User: The target is an XRE family transcriptional regulator: MKTLDSFVEEYERIQPEMDVIRAIVDARISQNLTQKQLAERTGINQADISKLENGTRNPSLNLLKRLAEGMGMVLKIEFVPKAKV

The starting nanobody, numbered sequentially along its chain, is: QVQLVESGGGLVQPGGSLRLSCAASGFTISSYLTYWVRQAPGKGPEWIAVIFENGNIVRTDSTKGRFTISRDNAKNTLYLQMTSLKPEDTALYYCAKESSSERYVFYRGPGTQVTVSS

Predicted structure:
């Protein structure tokens, strides 16, 4: 049905943002850090970390680098070919 | 076998509230991203909210502050609490689960109809 196809297209459109949010939250939790503790390590306002994690703000590449450094982690970015079925 | 069954829809007056449920079977709801999605008559599907495996929540801007996703891991059930309902919220509401093996494949239920009208 065209409705299901339309949702898949919408999901693909937002997927990179959802992947970034998931990665930020997972990384912070994996290091046993609260949002406040991550803010202290990075110098990023805790409210801005909260906005990144709830999807109301997109991070710049520089902000992602600062987050990774503050968590003691390496930032890697990949482009993966689409597999359409 | 993966199944999702929505319930809790119905006819409600503007300003009212409803709590939708999505009973999941065949998978552990806390192990996957799960969504609430709606489709209004004559429109394409619109995602509303997602809850991540770790419990983090992301919500669409269009329903900001009125709809809240949650889950009960013991009951393997996803919820959508809707408040301050408006006629434009009239839609078929369904939950969706991302496939573990394919990013483009979703499991969804048949949906539950929400109608907001006086």
């Amino acid at each position: 049905m065209k409705t299901l196809d339309s949702f898949v297209e919408e999901y693909e459109r937002i997927q990179p943002e959802m992947d970034v949010i998931r990665a930020i939250v997972d990384a912070r939790i994996s290091q046993n850090l609260t949002q406040k503790q991550l803010a202290e390590r990075t110098g990023i306002n805790q409210a801005d970390i909260s906005k990144l994690e709830n999807g109301t703000r997109n991070p710049s590449l520089n902000l992602l680098k600062r987050l990774a450094e503050g968590m003691g982690m390496v930032l890697k970015i990949e482009f993966v070919p689409k597999a359409k079925v | 076998q993966v199944q999702l069954v929505e319930s809790g829809g119905g006819l409600v007056q503007p300003g009212g509230s409803l709590r939708l449920s999505c009973a999941a079977s065949g998978f552990t709801i806390s192990s996957y991203l799960t969504y609430w999605v709606r489709q209004a008559p004559g429109k394409g599907p619109e995602w509303i909210a997602v809850i991540f495996e770790n419990g983090n929540i992301v919500r669409t801007d269009s329903t900001k502050g009125r709809f809240t996703i949650s889950r009960d891991n013991a009951k393997n059930t996803l919820y959508l609490q809707m408040t301050s309902l408006k006629p434009e919220d009239t839609a078929l509401y369904y939950c969706a689960k991302e496939s573990s093996s394919e990013r483009y494949v979703f499991y969804r239920g048949p949906g539950t109809q929400v109608t907001v009208s006086s």

Reply: Every structure and effect on binding described here is computed rather than measured.

User: The first step is E53->Y in the binder's CDR2, where E53 forms a salt bridge with target R22. What happens?

Reply: The variant is expected to be a weaker binder, so the start remains the parent, the design each step builds on. No reliable pose emerges, but losing the charge opposite the arginine is a plausible cause.

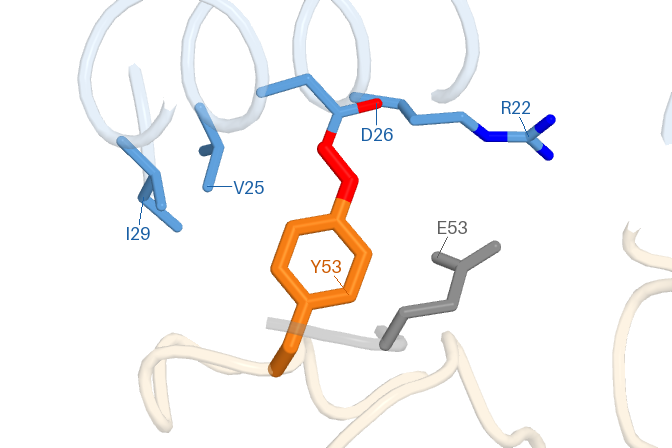
E53->Y near target R22, V25, D26 and I29, with the old side chain gray, the new one orange and target residues blue. Here and below, any dashes link polar atoms that lie close in one sampled model; the text follows the consensus of the predictions, so the two can differ.

User: F52 in CDR2 rests against target M18, I21 and R22. What about F52->W?

Reply: It is computed to be unfavorable. The binder's placement is uncertain; perhaps the larger ring fits poorly against this helix.

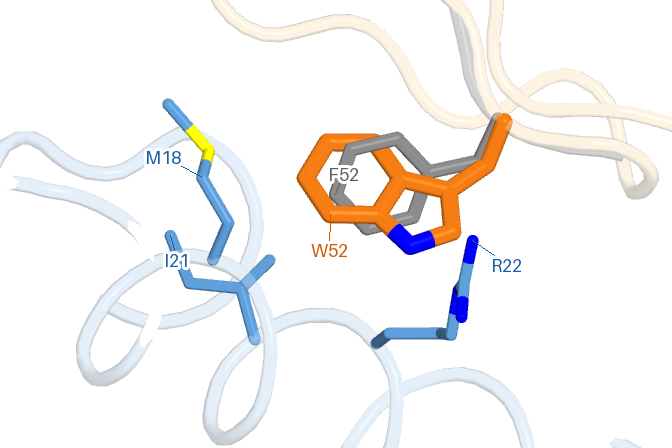
F52->W, overlaid on the parent's pose, beside target M18, I21 and R22.

User: And E102->R in CDR3, where the glutamate only grazes target V85?

Reply: This is expected to be a much stronger binder and becomes the parent. R102 has no lasting partner. Elsewhere, binder P45 gains target E10 and binder R108 gains target F7, while binder F106 loses target Y11. The contacts offer no direct explanation, though the charge reversal may suit a site rich in acidic residues.

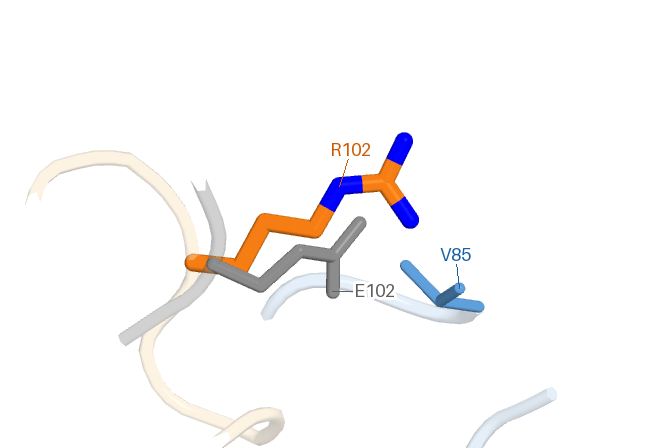
E102->R with target V85.

User: E98 in CDR3 packs against target Y11, hydrogen-bonds to it, and pairs with target R22. What does E98->S do?

Reply: The mutation is computed to be unfavorable. Serine still touches the tyrosine, but the hydrogen bond and salt bridge disappear, suggesting that glutamate's reach and charge matter.

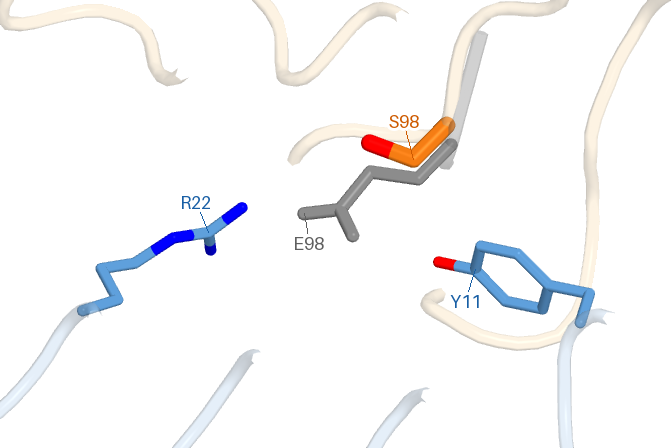
E98->S with target Y11 and R22.

User: Suppose F52->W accompanies R103->N in CDR3. F52 covers target M18, I21 and R22, and binder R103 lies against target Q15.

Reply: A much weaker binder is expected, with no dependable pose. Tryptophan was already unfavorable on the earlier parent, and removing a positive charge may add to the cost.

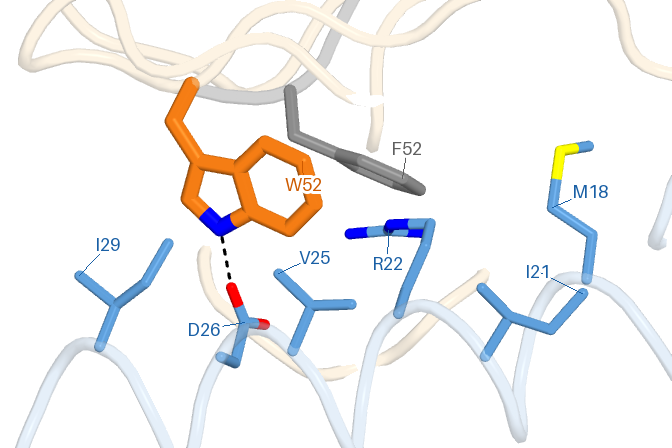
F52->W near target M18, I21, R22 and V25.

User: What about Y104->S with F106->M? In CDR3, Y104 touches target E12 and K82, while F106 touches target F7 and V8.

Reply: Together they are computed to be favorable, and both carry forward. S104 has no persistent contact, M106 keeps target F7, binder L33 leaves target R22, and binder E98 sits near the like-charged target D19. Smaller side chains may let the loop settle better, but neither mutation can take sole credit.

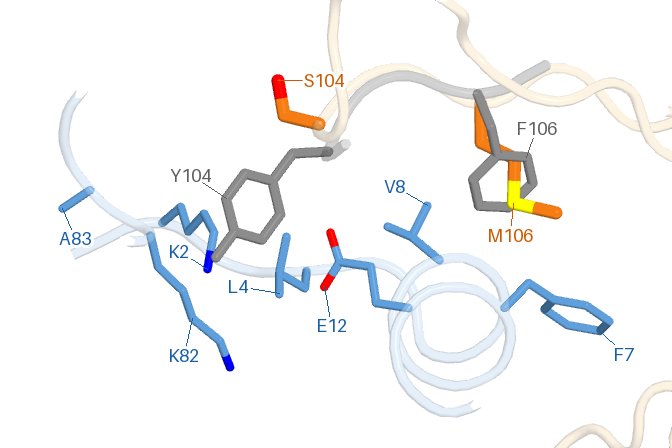
Y104->S and F106->M near target F7, V8, E12 and K82.

User: Next is V58->L with E98->S. V58 in CDR2 nestles against target M18, I21 and N54, while binder E98 holds target Y11 and R22.

Reply: The pair is computed to be strongly unfavorable and cannot be placed reliably. Losing the glutamate's polar contacts probably contributes; leucine's share is unknown.

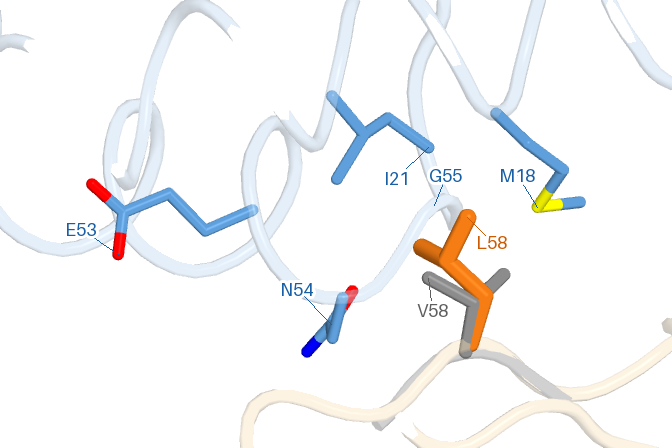
V58->L, overlaid on the parent's pose, near target M18, I21 and N54.

User: The binder's own N54, in CDR2, hydrogen-bonds to target D26. How does N54->S fare?

Reply: It is expected to give a stronger binder, which becomes the parent. Serine only brushes target V25, D26 and I29, so contacts do not explain the gain. An exposed hydrogen bond can be worth little because water competes for it.

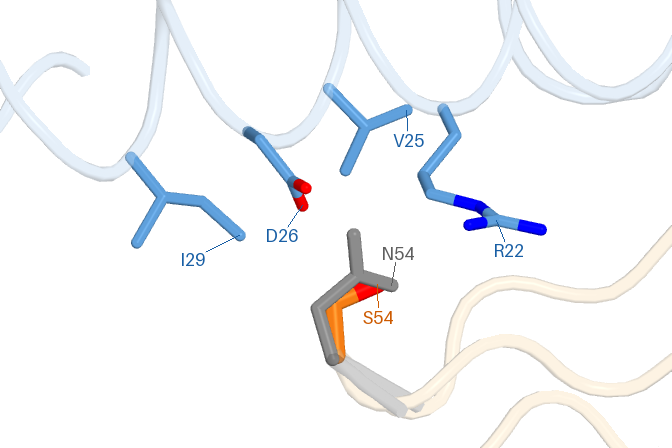
N54->S beside target V25, D26 and I29.

User: And R59->H in CDR2, where the arginine just skims target N54?

Reply: It is computed to be essentially neutral, and the parent keeps R59. Histidine makes no consistent contact, as suits a peripheral position.

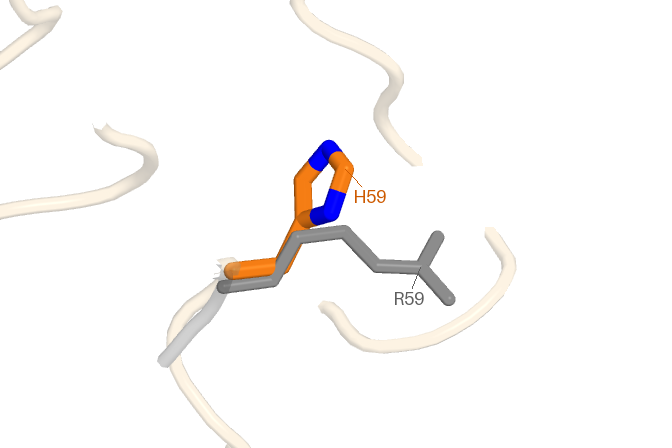
R59->H, with no target residue close enough to draw.

User: L33 in CDR1 leans on target Y11. What follows from L33->I?

Reply: The result is expected to be a much weaker binder. I33 meets target R22 instead. Binder Y35 and M106 gain contacts, but binder E98 loses its hydrogen bond to target Y11, and binder R108 its salt bridge to target D5. Branching nearer the backbone may shift the surrounding interface.

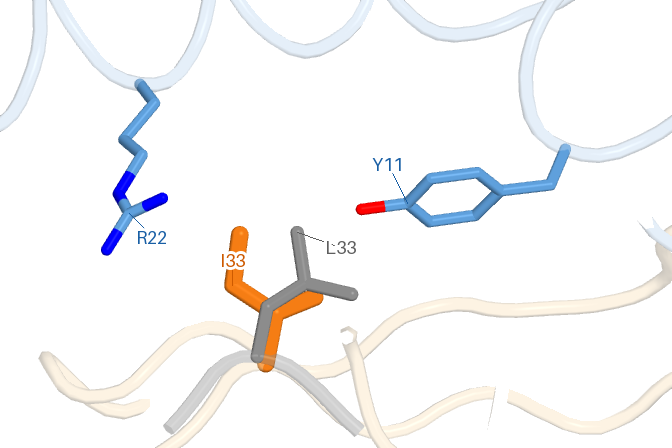
L33->I with target Y11 and R22.

User: What about L33->S with F52->P, replacing the side chains on target Y11 and on target M18, I21 and R22?

Reply: That is computed to be highly unfavorable, with no trustworthy pose. Both remove hydrophobic surface, and proline may distort CDR2, but their effects cannot be separated.

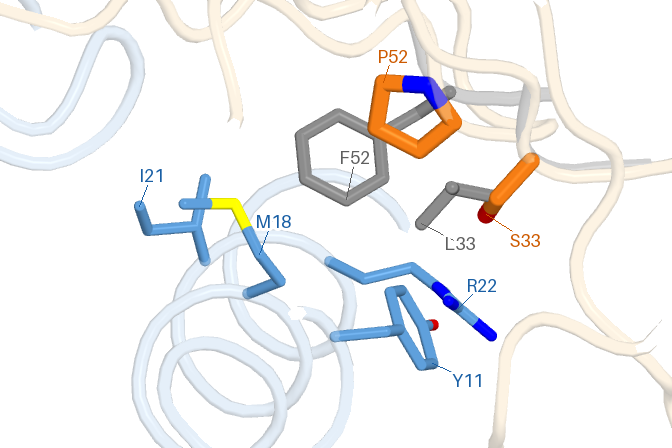
L33->S and F52->P, overlaid on the parent's pose, near target Y11, M18, I21 and R22.

User: How does E53->D fare, at the binder's salt bridge to target R22?

Reply: A weaker binder is expected. Aspartate keeps the bridge but lies near the negative target D26, and binder E98 loses its hydrogen bond to target Y11. Taken with the tyrosine variant, this suggests that both charge and length matter.

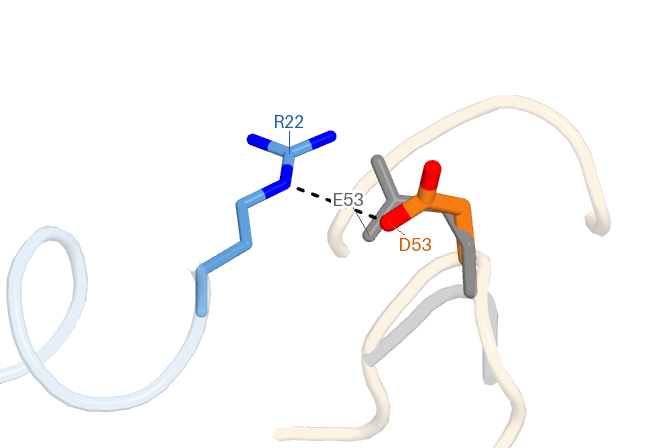
E53->D with target R22.

User: V50 in CDR2 contacts target M18. What does V50->E do?

Reply: It is computed to be very unfavorable. The pose is unresolved, but burying a charge against methionine would likely be costly.

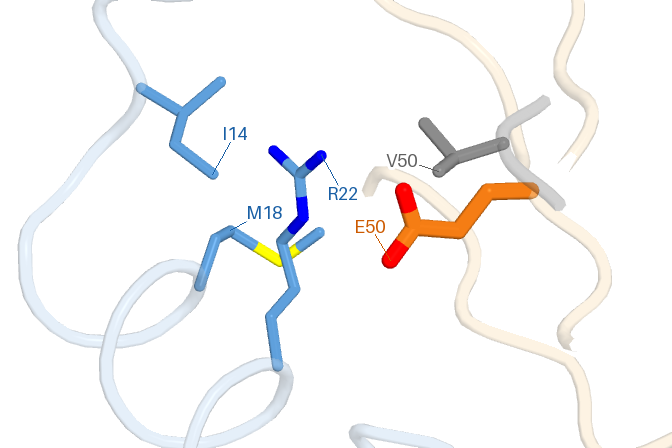
V50->E near target I14, M18 and R22.

User: Consider Y35->T with V58->I. Y35 in CDR1 touches target Y11, and binder V58 touches target M18, I21 and N54.

Reply: This variant is expected to be a far weaker binder. I58 retains valine's partners, but T35 loses steady contact, and binder Q39 and M106 leave target F7. The missing aromatic ring is a plausible cause, though neither mutation is isolated.

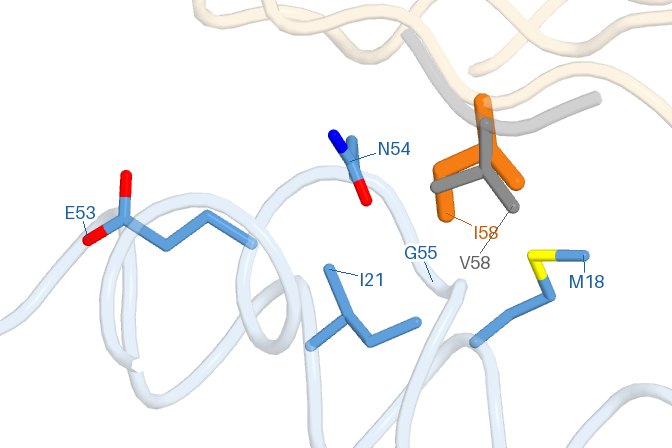
V58->I beside target M18, I21 and N54.

User: And F52->M with V58->P? Both original residues touch target M18 and I21; the phenylalanine also reaches target R22, and the valine target N54.

Reply: The combination is computed to be strongly unfavorable. M52 keeps the same partners, while P58 loses target N54, whose backbone now bonds to that of binder R59. Binder V50 also leaves target M18. Proline may reshape the strand, or methionine may fill the space less well.

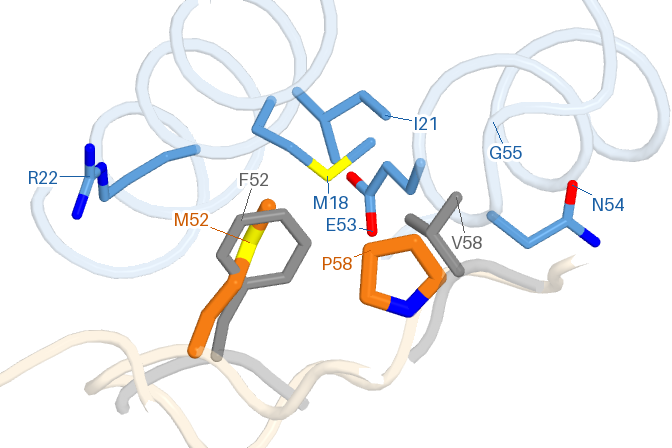
F52->M and V58->P near target M18, I21, R22 and N54.

User: What about V58->F with M106->F? The valine sits on target M18, I21 and N54, the methionine on target F7.

Reply: A much weaker binder is expected. Without a credible pose, crowding by the added rings is only a guess.

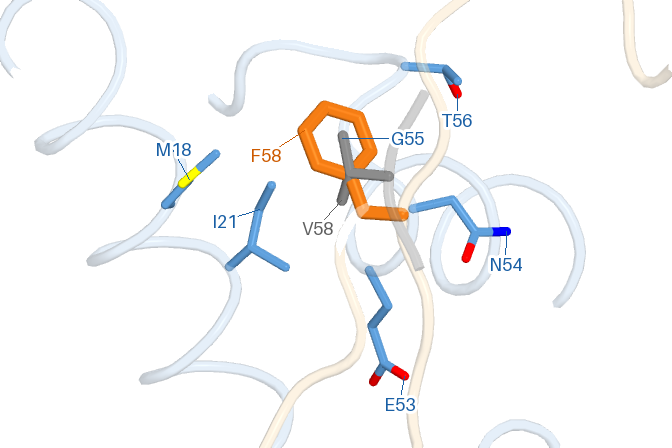
V58->F near target M18, I21, N54 and T56.

User: And V58->F alone, starting from those same valine contacts?

Reply: It is computed to be unfavorable, though less so, implying that M106->F adds to the pair's penalty. F58 keeps target M18 and I21 and trades target N54 for E17 and G55. Binder W47 loses target M18, so the ring may disturb neighboring packing.

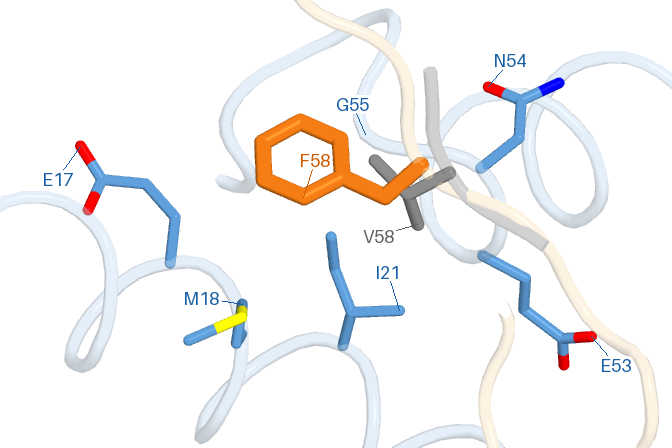
V58->F near target E17, M18, I21 and G55.

User: Binder L33 and Y35 both rest on target Y11. What happens with L33->I plus Y35->W?

Reply: This is expected to be a weaker binder. I33 again moves to target R22, while W35 spans target E10, Y11 and I14. The loss is smaller than with L33->I alone, so the broader ring may partly compensate.

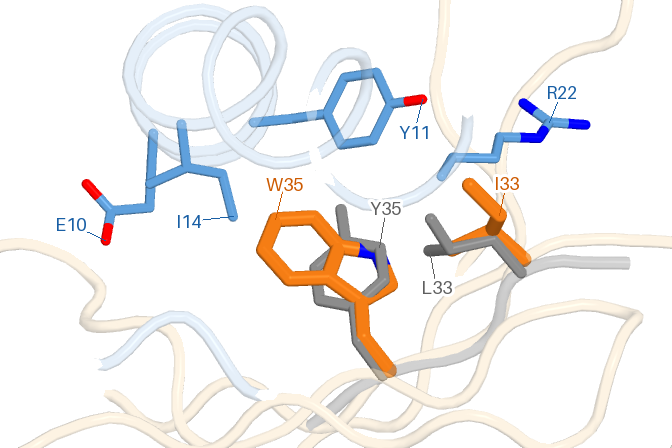
L33->I and Y35->W with target E10, Y11, I14 and R22.

User: How about V58->Y, where valine meets target M18, I21 and N54?

Reply: Tyrosine is computed to be unfavorable. Like phenylalanine, it touches target E17, M18, I21 and G55, and binder W47 loses target M18. Although binder M106 gains target V8 and Y11, an aromatic ring again seems too bulky here.

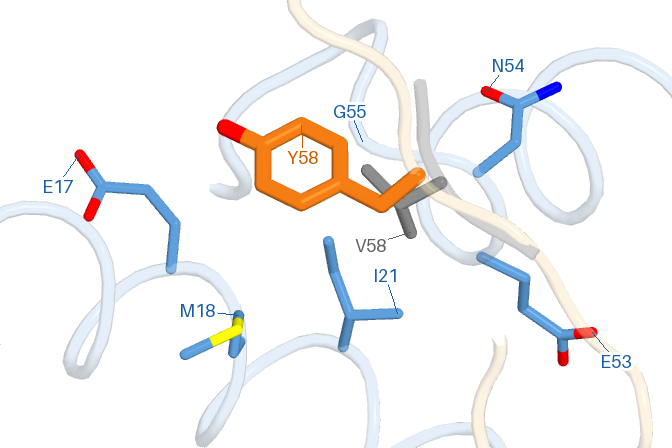
V58->Y near target E17, M18, I21 and G55.

User: Which design comes out best overall?

Reply: The one carrying N54->S, E102->R, Y104->S and F106->M. It has a confidently predicted interface and is expected to be a much stronger binder than the start.

Its sequence is: QVQLVESGGGLVQPGGSLRLSCAASGFTISSYLTYWVRQAPGKGPEWIAVIFESGNIVRTDSTKGRFTISRDNAKNTLYLQMTSLKPEDTALYYCAKESSSRRSVMYRGPGTQVTVSS

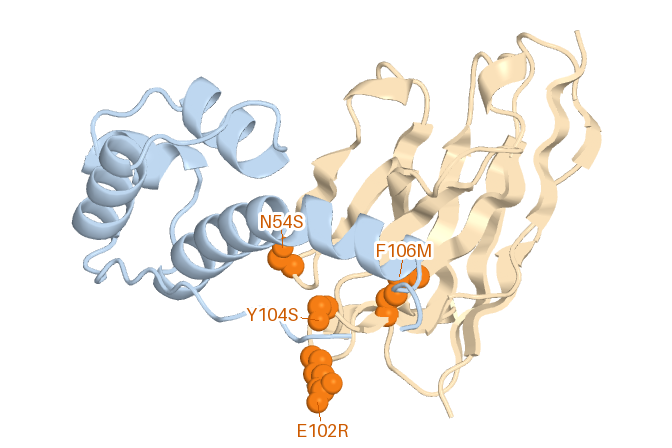
The whole final complex, with the target pale blue, the binder pale orange and side chains that differ from the start as orange spheres.

User: What does this target want from a binder?

Reply: The predictions favor a closely fitted hydrophobic surface against its helices. Binder W47, V50, F52 and V58 surround target M18, with phenylalanine preferred at 52 and compact valines at 50 and 58. Binder L33 and Y35 supply a leucine and an aromatic ring for target Y11. Target F7 is enclosed by binder M106 and framework residues including V37, P45 and Y94.

For target R22, they favor glutamates at binder positions 53 and 98, the latter also hydrogen-bonding to target Y11. At the binder's edges, they prefer arginine over glutamate at 102, serine at 54, and S104 together with M106.

They disfavor a charge at binder position 50, tryptophan at 52, aromatic rings at 58, isoleucine at 33, and shortening or replacing either glutamate that faces target R22.